The target was an ASCH domain-containing protein from an unclassified Rhodanobacter, possibly a single domain of the full protein. Its site combined a short helix, several strands and neighboring loops, with both hydrophobic and acidic side chains. The binder was a 122-residue nanobody. Every structure and binding outcome described here was computed rather than measured.

Target sequence: MSTKSARIDYLAAALSAQFPARSVTRTFRMHTERPDSELEPGLFTVLGNGVADYPYEHSDYGPGLDAPAQTELGALRLIVTGQIKLAEGTEGAQVEAAEFDMLADLEAFANAAIGDDKLVTLRLLNARQSAQLDAPYGWIHTEWLLPLLEE

Starting nanobody: QVQLAESGGGLVQAGGSLRLSCAASGRTSSLYAMGWFRQAPGKERDFVAGIKLDNGSTYYADSVKGRFTITRDNYKNTLYLQMDSLKPEDTAVYYCKGYELIDYGVRARRVWGQGTLVTVSS

The predicted pose of the binder on its target:
């Protein structure tokens, strides 16, 4: 089991513990593959999105510039998605508001991370949302960095 | 290297107030977050309050919410902990902690101060 996977699992477990009314998973599936019971309370999916190492990432073959050999110790890039289904007939603006509620929960999670050495370095890089394209379904897509805290 | 020096500890009666300071010196631009921890005799260090230095976000342990306030003077590189409505169970050595970004921000390390004693008498 990779230490990177364990760090992602830890983050997902912490997110689930902080927001027990929401669902949290490690496996992304399209909303058409999710039961309403998962989508209606809002579902977060926590995904790996690669690594960042100093000063540059190594490819499988390509040259590094003075990069460290220990890529397992570098910063993780992460994605956290949110998916939600509201009642049939819900306006797009109401879907947008629910998406912002999910983002606010993720921002609160990152703030609470100050108290946890395993998560204290967590930073939000950007966030996007559905632009009301599939009401009553909503989604958010957030990207994060999680630097390694050395012993 | 970053160095942290706490001050402001002392003896205070229950219900009273005290303000702790933590002066950061050295390569302080590398600090990402700072916080206060405390250690009562025979116990482990417990988190009290923290602040992220990039956006000012704060977080408090449940036991101190509403009584303690963490702030930072961005100009002086000094962290404060205003402690109000103090209780005997707040008696502890209070430590300032910093999280220093290294390797262009892909890693971080901890920095501790030496501690300052707070005694709350009944």
């Amino acid at each position: 089991m990779s230490t990177k996977s364990a760090r992602i699992d830890y983050l997902a477990a912490a997110l689930s513990a902080q927001f027990p009314a929401r669902s949290v998973t490690r496996t992304f599936r399209m909303h058409t593959e999710r039961p309403d019971s998962e989508l209606e309370p809002g579902l977060f999916t926590v995904l790996g999105n690669g690594v960042a190492d100093y000063p540059y990432e190594h490819s499988d073959y390509g040259p590094g510039l003075d990069a460290p050999a220990q890529t397992e110790l570098g910063a993780l890039r992460l994605i956290v998605t949110g998916q939600i289904k509201l009642a049939e007939g819900t306006e797009g603006a109401q879907v947008e508001a629910a998406e912002f509620d999910m983002l606010a929960d993720l921002e609160a999670f990152a703030n609470a991370a100050i108290g946890d050495d395993k998560l204290v370095t967590l930073r939000l890089l950007n966030a996007r949302q559905s632009a009301q394209l599939d009401a009553p379904y909503g989604w958010i897509h957030t990207e994060w960095l999680l630097p390694l805290l050395e012993e | 290297q970053v160095q942290l020096a706490e001050s402001g500890g002392g003896l205070v009666q229950a219900g009273g107030s005290l303000r702790l300071s933590c002066a950061a010196s050295g390569r302080t631009s590398s600090l990402y977050a700072m916080g206060w921890f405390r250690q009562a005799p025979g116990k482990e260090r417990d988190f009290v309050a923290g602040i992220k230095l990039d956006n000012g976000s704060t977080y408090y342990a449940d036991s101190v919410k509403g009584r303690f306030t963490i702030t930072r003077d961005n100009y002086k590189n000094t962290l404060y902990l205003q402690m109000d409505s103090l209780k005997p169970e707040d008696t502890a050595v209070y430590y300032c902690k910093g999280y220093e970004l290294i390797d262009y921000g892909v890693r971080a390390r901890r920095v501790w101060g030496q501690g300052t004693l707070v005694t709350v008498s009944s």

Residues are numbered sequentially along each chain, not by an antibody convention. In the starting design, the first baseline, the binder's Phe47 (framework) and Tyr59 (CDR2) rested on the target helix around Ile114. In CDR3, Lys97, Tyr99 and Arg110 met the target's Asp117, while Val106 and Ala108 formed backbone hydrogen bonds with the target's Leu148–Glu150 segment.

The first mutant changed alanine 33 to tyrosine in CDR1 and tyrosine 104 to aspartate in CDR3; relative to the baseline, predicted binding deteriorated sharply. Neither original residue had held a steady contact, and the mutant could not be placed reliably on the target. Added bulk or added negative charge may have been responsible, but the contacts could not say. The baseline stood.

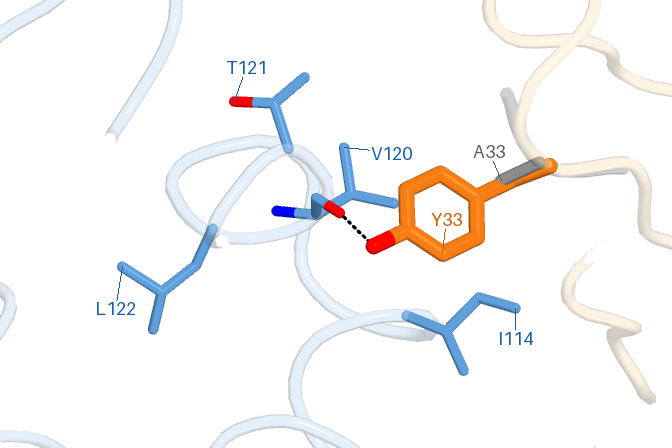
Alanine 33 to tyrosine near target Ile114, Val120, Thr121 and Leu122, with the old side chain gray, the new one orange and target residues blue. These views use one predicted model apiece and draw its polar contacts as dashes; the description keeps to bonds found in a majority of the models.

Changing aspartate 103 and tyrosine 104, both in CDR3, to glycine made the nanobody bind better in the model. Asp103 had only grazed the target's Tyr54, whereas Gly103 formed a backbone hydrogen bond to the target's Asp60; position 104 remained out of contact. The binder's Ile102 moved from target Glu150 to Asp60, and its Arg27 gained a salt bridge with Asp60 and a hydrogen bond to the target's Ser59 backbone. Removing a negative charge plausibly eased the approach to this acidic loop, though added flexibility may also have helped. This mutant became the baseline.

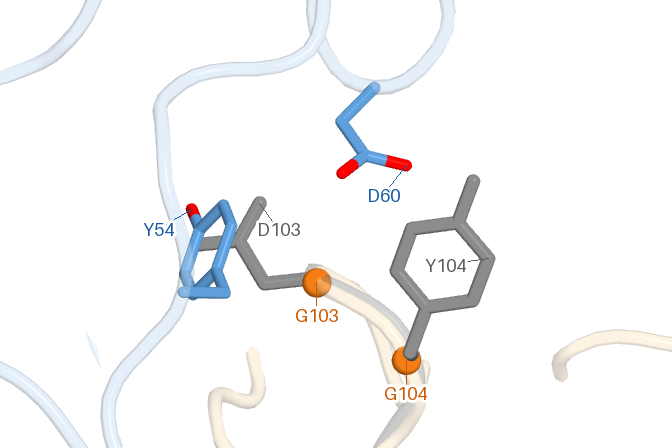
Aspartate 103 and tyrosine 104 to glycine beside target Tyr54 and Asp60, with the old binder laid onto the new pose.

With arginine 27 to tryptophan in CDR1 and leucine 101 to tyrosine in CDR3, predicted binding got worse. Trp27 kept neither of the arginine's links to target Ser59 and Asp60. Tyr101 packed against the target's Arg123, which leucine had only brushed, and hydrogen-bonded to the target's Thr121 backbone. However, the binder's Lys52 and Thr58 lost contacts with the target helix, suggesting that a local gain came with a poorer fit elsewhere. Neither change was kept.

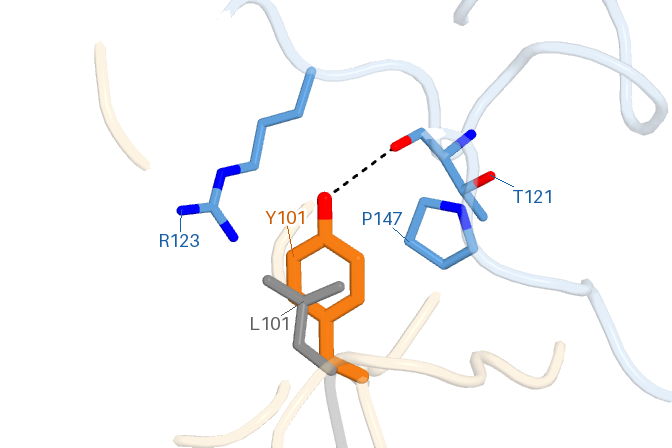
Leucine 101 to tyrosine among target Thr121, Arg123 and Pro147.

For alanine 33 to phenylalanine with lysine 52 to tryptophan in CDR2, the computed verdict was a large loss. Lys52 had lain against the target's Ile114, but the mutant had no dependable pose. This was the second aromatic ring at position 33 to accompany such a result, hinting at limited room, although Trp52 could equally have been the obstacle. The baseline was retained.

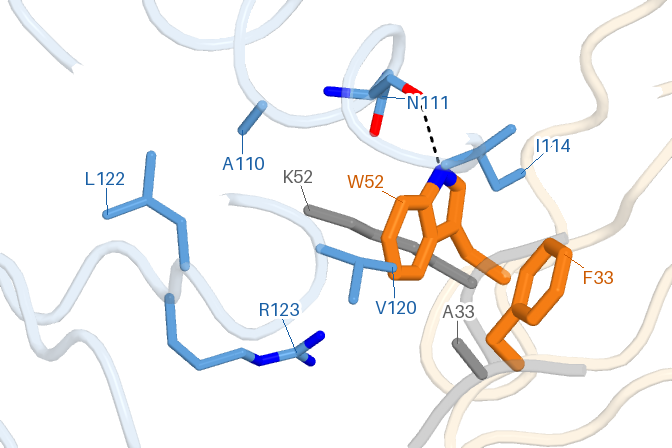
Lysine 52 to tryptophan and alanine 33 to phenylalanine near target Asn111, Ile114, Val120 and Leu122.

The next mutant changed tyrosine 99 to tryptophan and arginine 110 to leucine, both in CDR3, and modelled binding fell below the baseline. Trp99 still touched the target's Val120 but lacked the tyrosine's hydrogen bond to Asp117 and its packing on Leu149. Leu110 still touched target Leu149 but could not replace the arginine's salt bridges to Asp117 and Glu151 or its hydrogen bond to the Glu150 backbone. Hydrophobic contact alone seemed insufficient among these carboxylates, and both changes were dropped.

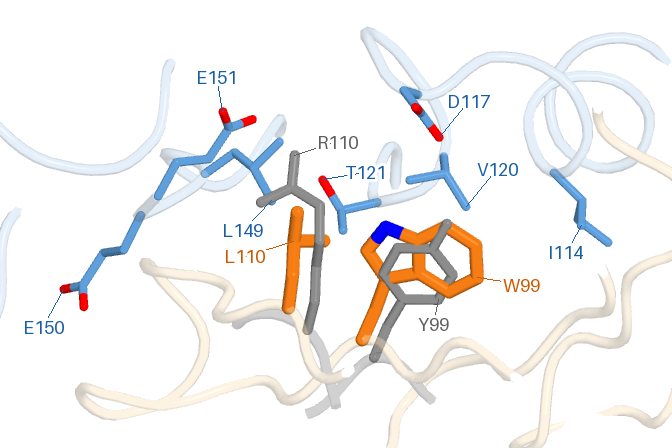
Tyrosine 99 to tryptophan and arginine 110 to leucine beside target Asp117, Val120, Leu149 and Glu151.

Changing tyrosine 32 to glutamine in CDR1 and lysine 52 to valine made the nanobody a poorer predicted binder. Gln32 preserved the packing on target Thr121 and Arg123 and added a hydrogen bond to the Thr121 backbone, but the short Val52 scarcely reached the target's Ile114. The binder also lost its Thr58 bond to target Asn111 and its Ile102 and Gly103 contacts with target Asp60. These scattered losses may have outweighed the gains, and the baseline stayed.

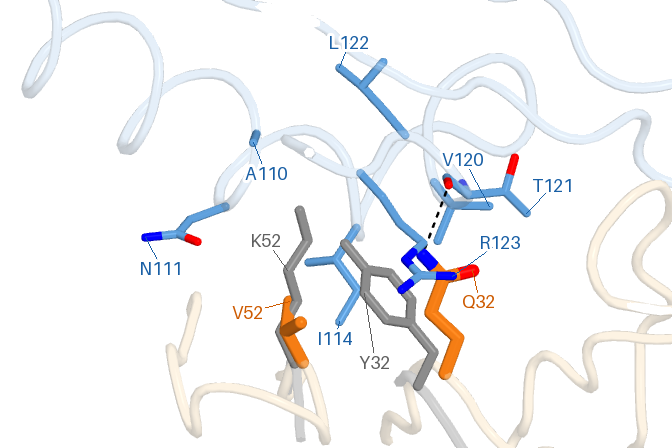
Tyrosine 32 to glutamine and lysine 52 to valine near target Ile114, Thr121 and Arg123.

With arginine 27 to glutamine and lysine 52 to arginine, predicted binding stayed about where it was. Gln27 gave up the links to target Ser59 and Asp60, while Arg52 kept the packing on target Ile114 and added a hydrogen bond to the Leu122 backbone. A long, basic side chain thus appeared acceptable at 52. Either the Arg27 salt bridge mattered little or the two changes offset each other. The baseline was not replaced.

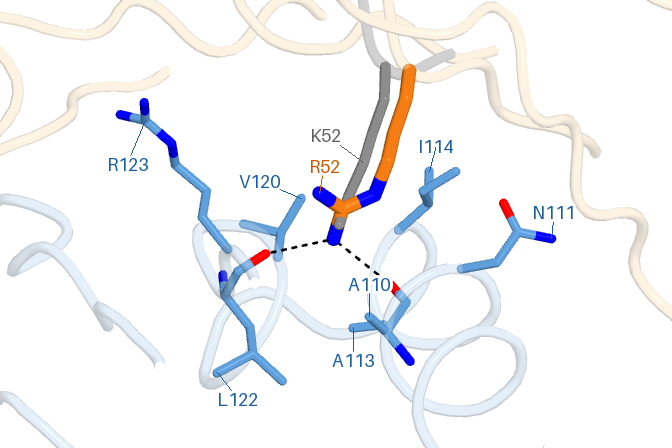
Lysine 52 to arginine beside target Ile114, Val120 and Leu122.

Glycine 50 to leucine in CDR2 with glycine 103 to alanine was computed to be a loss. Leu50 packed on the target's Ile114, which glycine had hardly touched, and Ala103 added packing on target Tyr56 while keeping the backbone bond to Asp60. The binder's Thr58, however, lost its backbone bond to target Asn111. The leucine may have nudged CDR2 off the helix, though the contacts gave no firm explanation. The mutant was set aside.

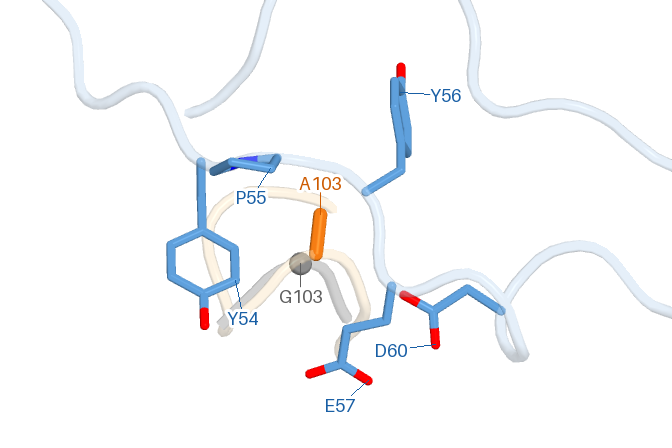
Glycine 103 to alanine near target Tyr54, Tyr56 and Asp60.

Another mutant changed aspartate 54 to serine in CDR2 and alanine 108 to glycine in CDR3; relative to the baseline, predicted binding improved. The binder's residue 54 made no steady contact in either form. Gly108 lost the alanine's packing on target Leu149 but kept the backbone bonds to Leu148 and Glu150. The binder's Leu101 now packed on target Thr121 and Pro147, although its Val106 lost a backbone bond to target Leu148 and its Arg107 a salt bridge to Glu150. Removing a methyl group may have let CDR3 settle closer, but the serine's share was unknown. This became the baseline.

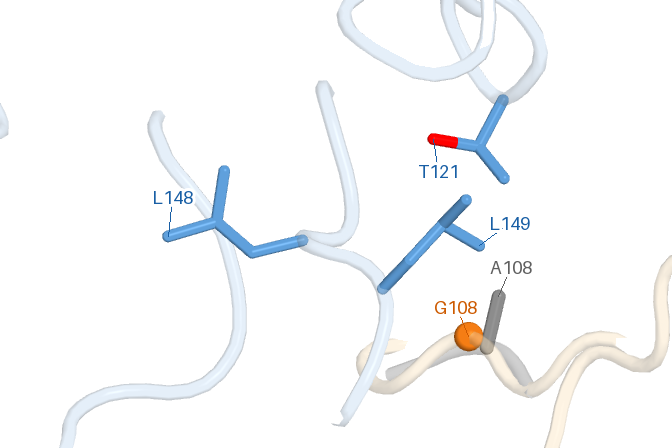
Alanine 108 to glycine beside target Thr121, Leu148 and Leu149.

Changing tyrosine 32 to glutamate and glycine 103 to asparagine made the nanobody bind better in the prediction. Glu32 gave up the tyrosine's contacts with target Thr121 and Leu122 and only skimmed Arg123. Meanwhile, the binder's Lys52 gained hydrogen bonds to the backbone of target Val120 and Leu122, perhaps using space the ring had vacated. Asn103 traded the backbone bond to target Asp60 for packing on Tyr54, a position that plausibly suited an uncharged amide. Both changes entered the baseline.

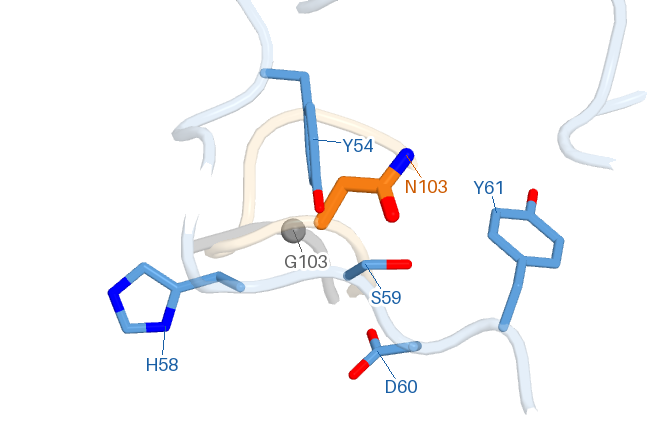
Glycine 103 to asparagine near target Tyr54, Ser59 and Asp60.

When glutamate 32 and glutamate 100, the latter in CDR3, were both changed to valine, modelled binding got worse. Val32 lost the faint contact with the target's Arg123, and position 100 had no steady partner before or after. Elsewhere, the binder's Lys52, Leu101 and Arg107 lost contacts with target Val120, Thr121 and Glu150, respectively. The effect was probably indirect, perhaps through loop shape, and the baseline kept both glutamates.

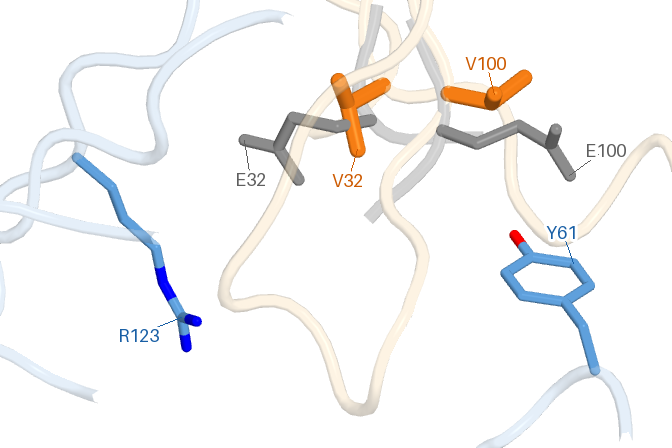
Glutamates 32 and 100 to valine, with target Tyr61 and Arg123.

Asparagine 103 to aspartate with glycine 108 to alanine restored two starting residues, and the predicted verdict was a loss. Asp103 lacked the asparagine's packing on target Tyr54, consistent with a negative charge being unwelcome near the target's Asp60. Ala108 kept its backbone bonds, but the binder's Leu101 lost the packing on target Thr121 and Pro147 that had arrived with Gly108. The pattern supported both earlier inferences without separating them. The baseline stood.

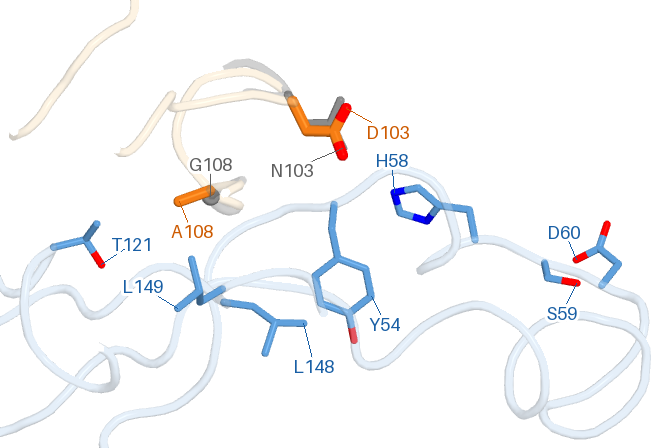
Glycine 108 to alanine and asparagine 103 to aspartate, with target Tyr54, Asp60, Thr121 and Leu149.

A further mutant changed arginine 107 to asparagine and glycine 108 to phenylalanine in CDR3, and predicted binding deteriorated greatly. Asn107 exchanged packing on target Leu73 and a salt bridge with Glu150 for a hydrogen bond to the Leu148 backbone. Phe108 kept its backbone bonds and packed widely, on target Val120, Thr121 and Pro147 through Leu149. Yet the binder's Tyr99 lost target Leu149 and its Leu101 lost Thr121, so the ring seemed to displace its neighbors. Neither change was adopted.

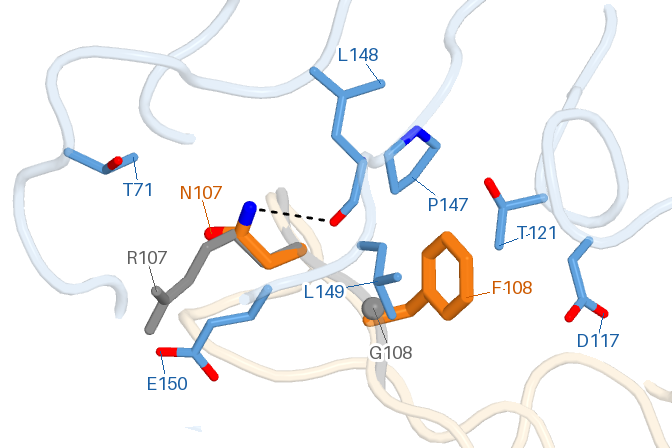
Glycine 108 to phenylalanine and arginine 107 to asparagine near target Thr121, Leu149 and Glu150, with the old binder laid onto the new pose.

Changing arginine 27 to serine and glycine 108 to methionine made the nanobody bind far worse in the model. Position 27 had no steady contact on either side of this comparison, which cast suspicion on the methionine. Met108 packed on target Thr121 and Leu149, but the binder's Tyr99 again lost Leu149, and its Val106 lost target Tyr54 and Ala75. Crowding was again a likely explanation, and the baseline was kept.

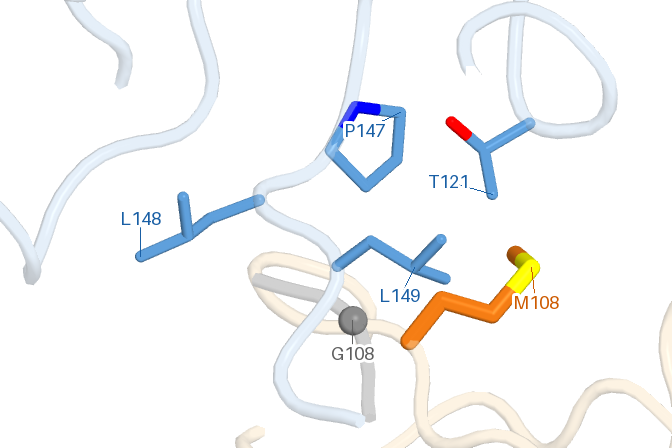
Glycine 108 to methionine among target Thr121, Pro147, Leu148 and Leu149.

With tyrosine 99 to leucine and arginine 109 to tyrosine in CDR3, predicted binding got much worse, and no reliable pose emerged. Tyr99 had hydrogen-bonded to target Asp117 while packing on Val120 and Leu149, whereas Arg109 had only brushed target Leu149 and Glu150. Leucine cannot supply that hydrogen bond, making it a reasonable suspect, though Tyr109 could not be excluded. The baseline was unchanged.

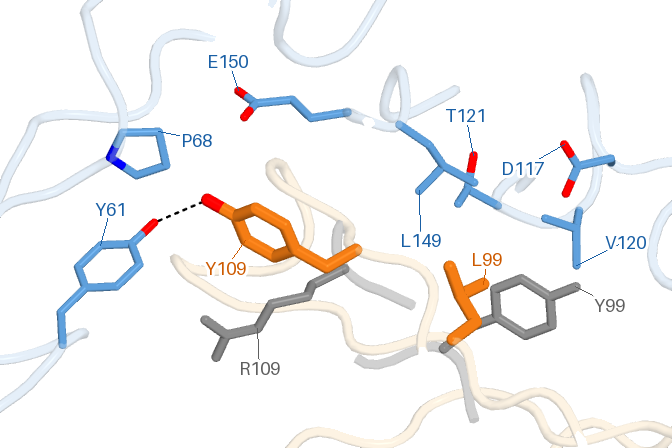
Tyrosine 99 to leucine and arginine 109 to tyrosine near target Asp117, Val120, Leu149 and Glu150.

That baseline was the best design overall, with a confidently modelled interface and far better predicted binding than the start. It carried five changes: tyrosine 32 to glutamate, aspartate 54 to serine, aspartate 103 to asparagine, tyrosine 104 to glycine and alanine 108 to glycine.

Final nanobody: QVQLAESGGGLVQAGGSLRLSCAASGRTSSLEAMGWFRQAPGKERDFVAGIKLSNGSTYYADSVKGRFTITRDNYKNTLYLQMDSLKPEDTAVYYCKGYELINGGVRGRRVWGQGTLVTVSS

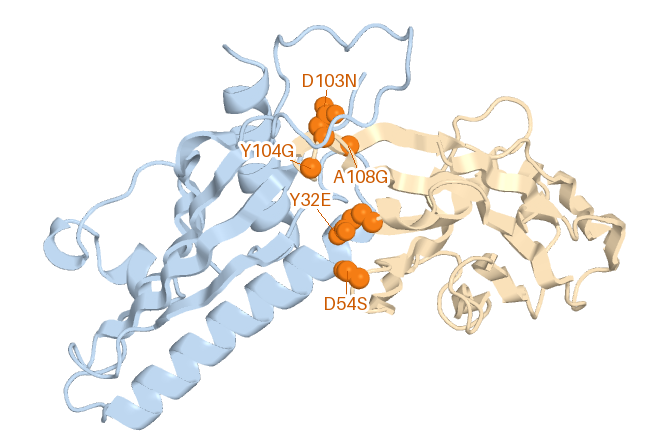
The whole final complex, with the target pale blue, the binder pale orange and side chains that differ from the start as orange spheres.

Because changes came in pairs, individual preferences remained inferences. The predictions favored a binder that met the target's Asp117, Glu150 and Glu151 with basic side chains at 97, 107 and 110, and with Tyr99, which combined a hydrogen bond with packing on target Val120 and Leu149. They favored glycine at binder position 108, pairing through its backbone with target Leu148 and Glu150 and leaving room for the binder's Tyr99 and Leu101. At the target helix, they favored keeping the binder's Phe47, Thr58 and Tyr59 seated, with lysine or arginine at 52. Beside the target's Tyr54 and Asp60, they favored the binder's Val106 and an uncharged residue at 103, notably asparagine. They disfavored aromatic rings at binder position 33, bulk at 108, aspartate at 103, and hydrophobic replacements for the polar groups at 52, 99 and 110.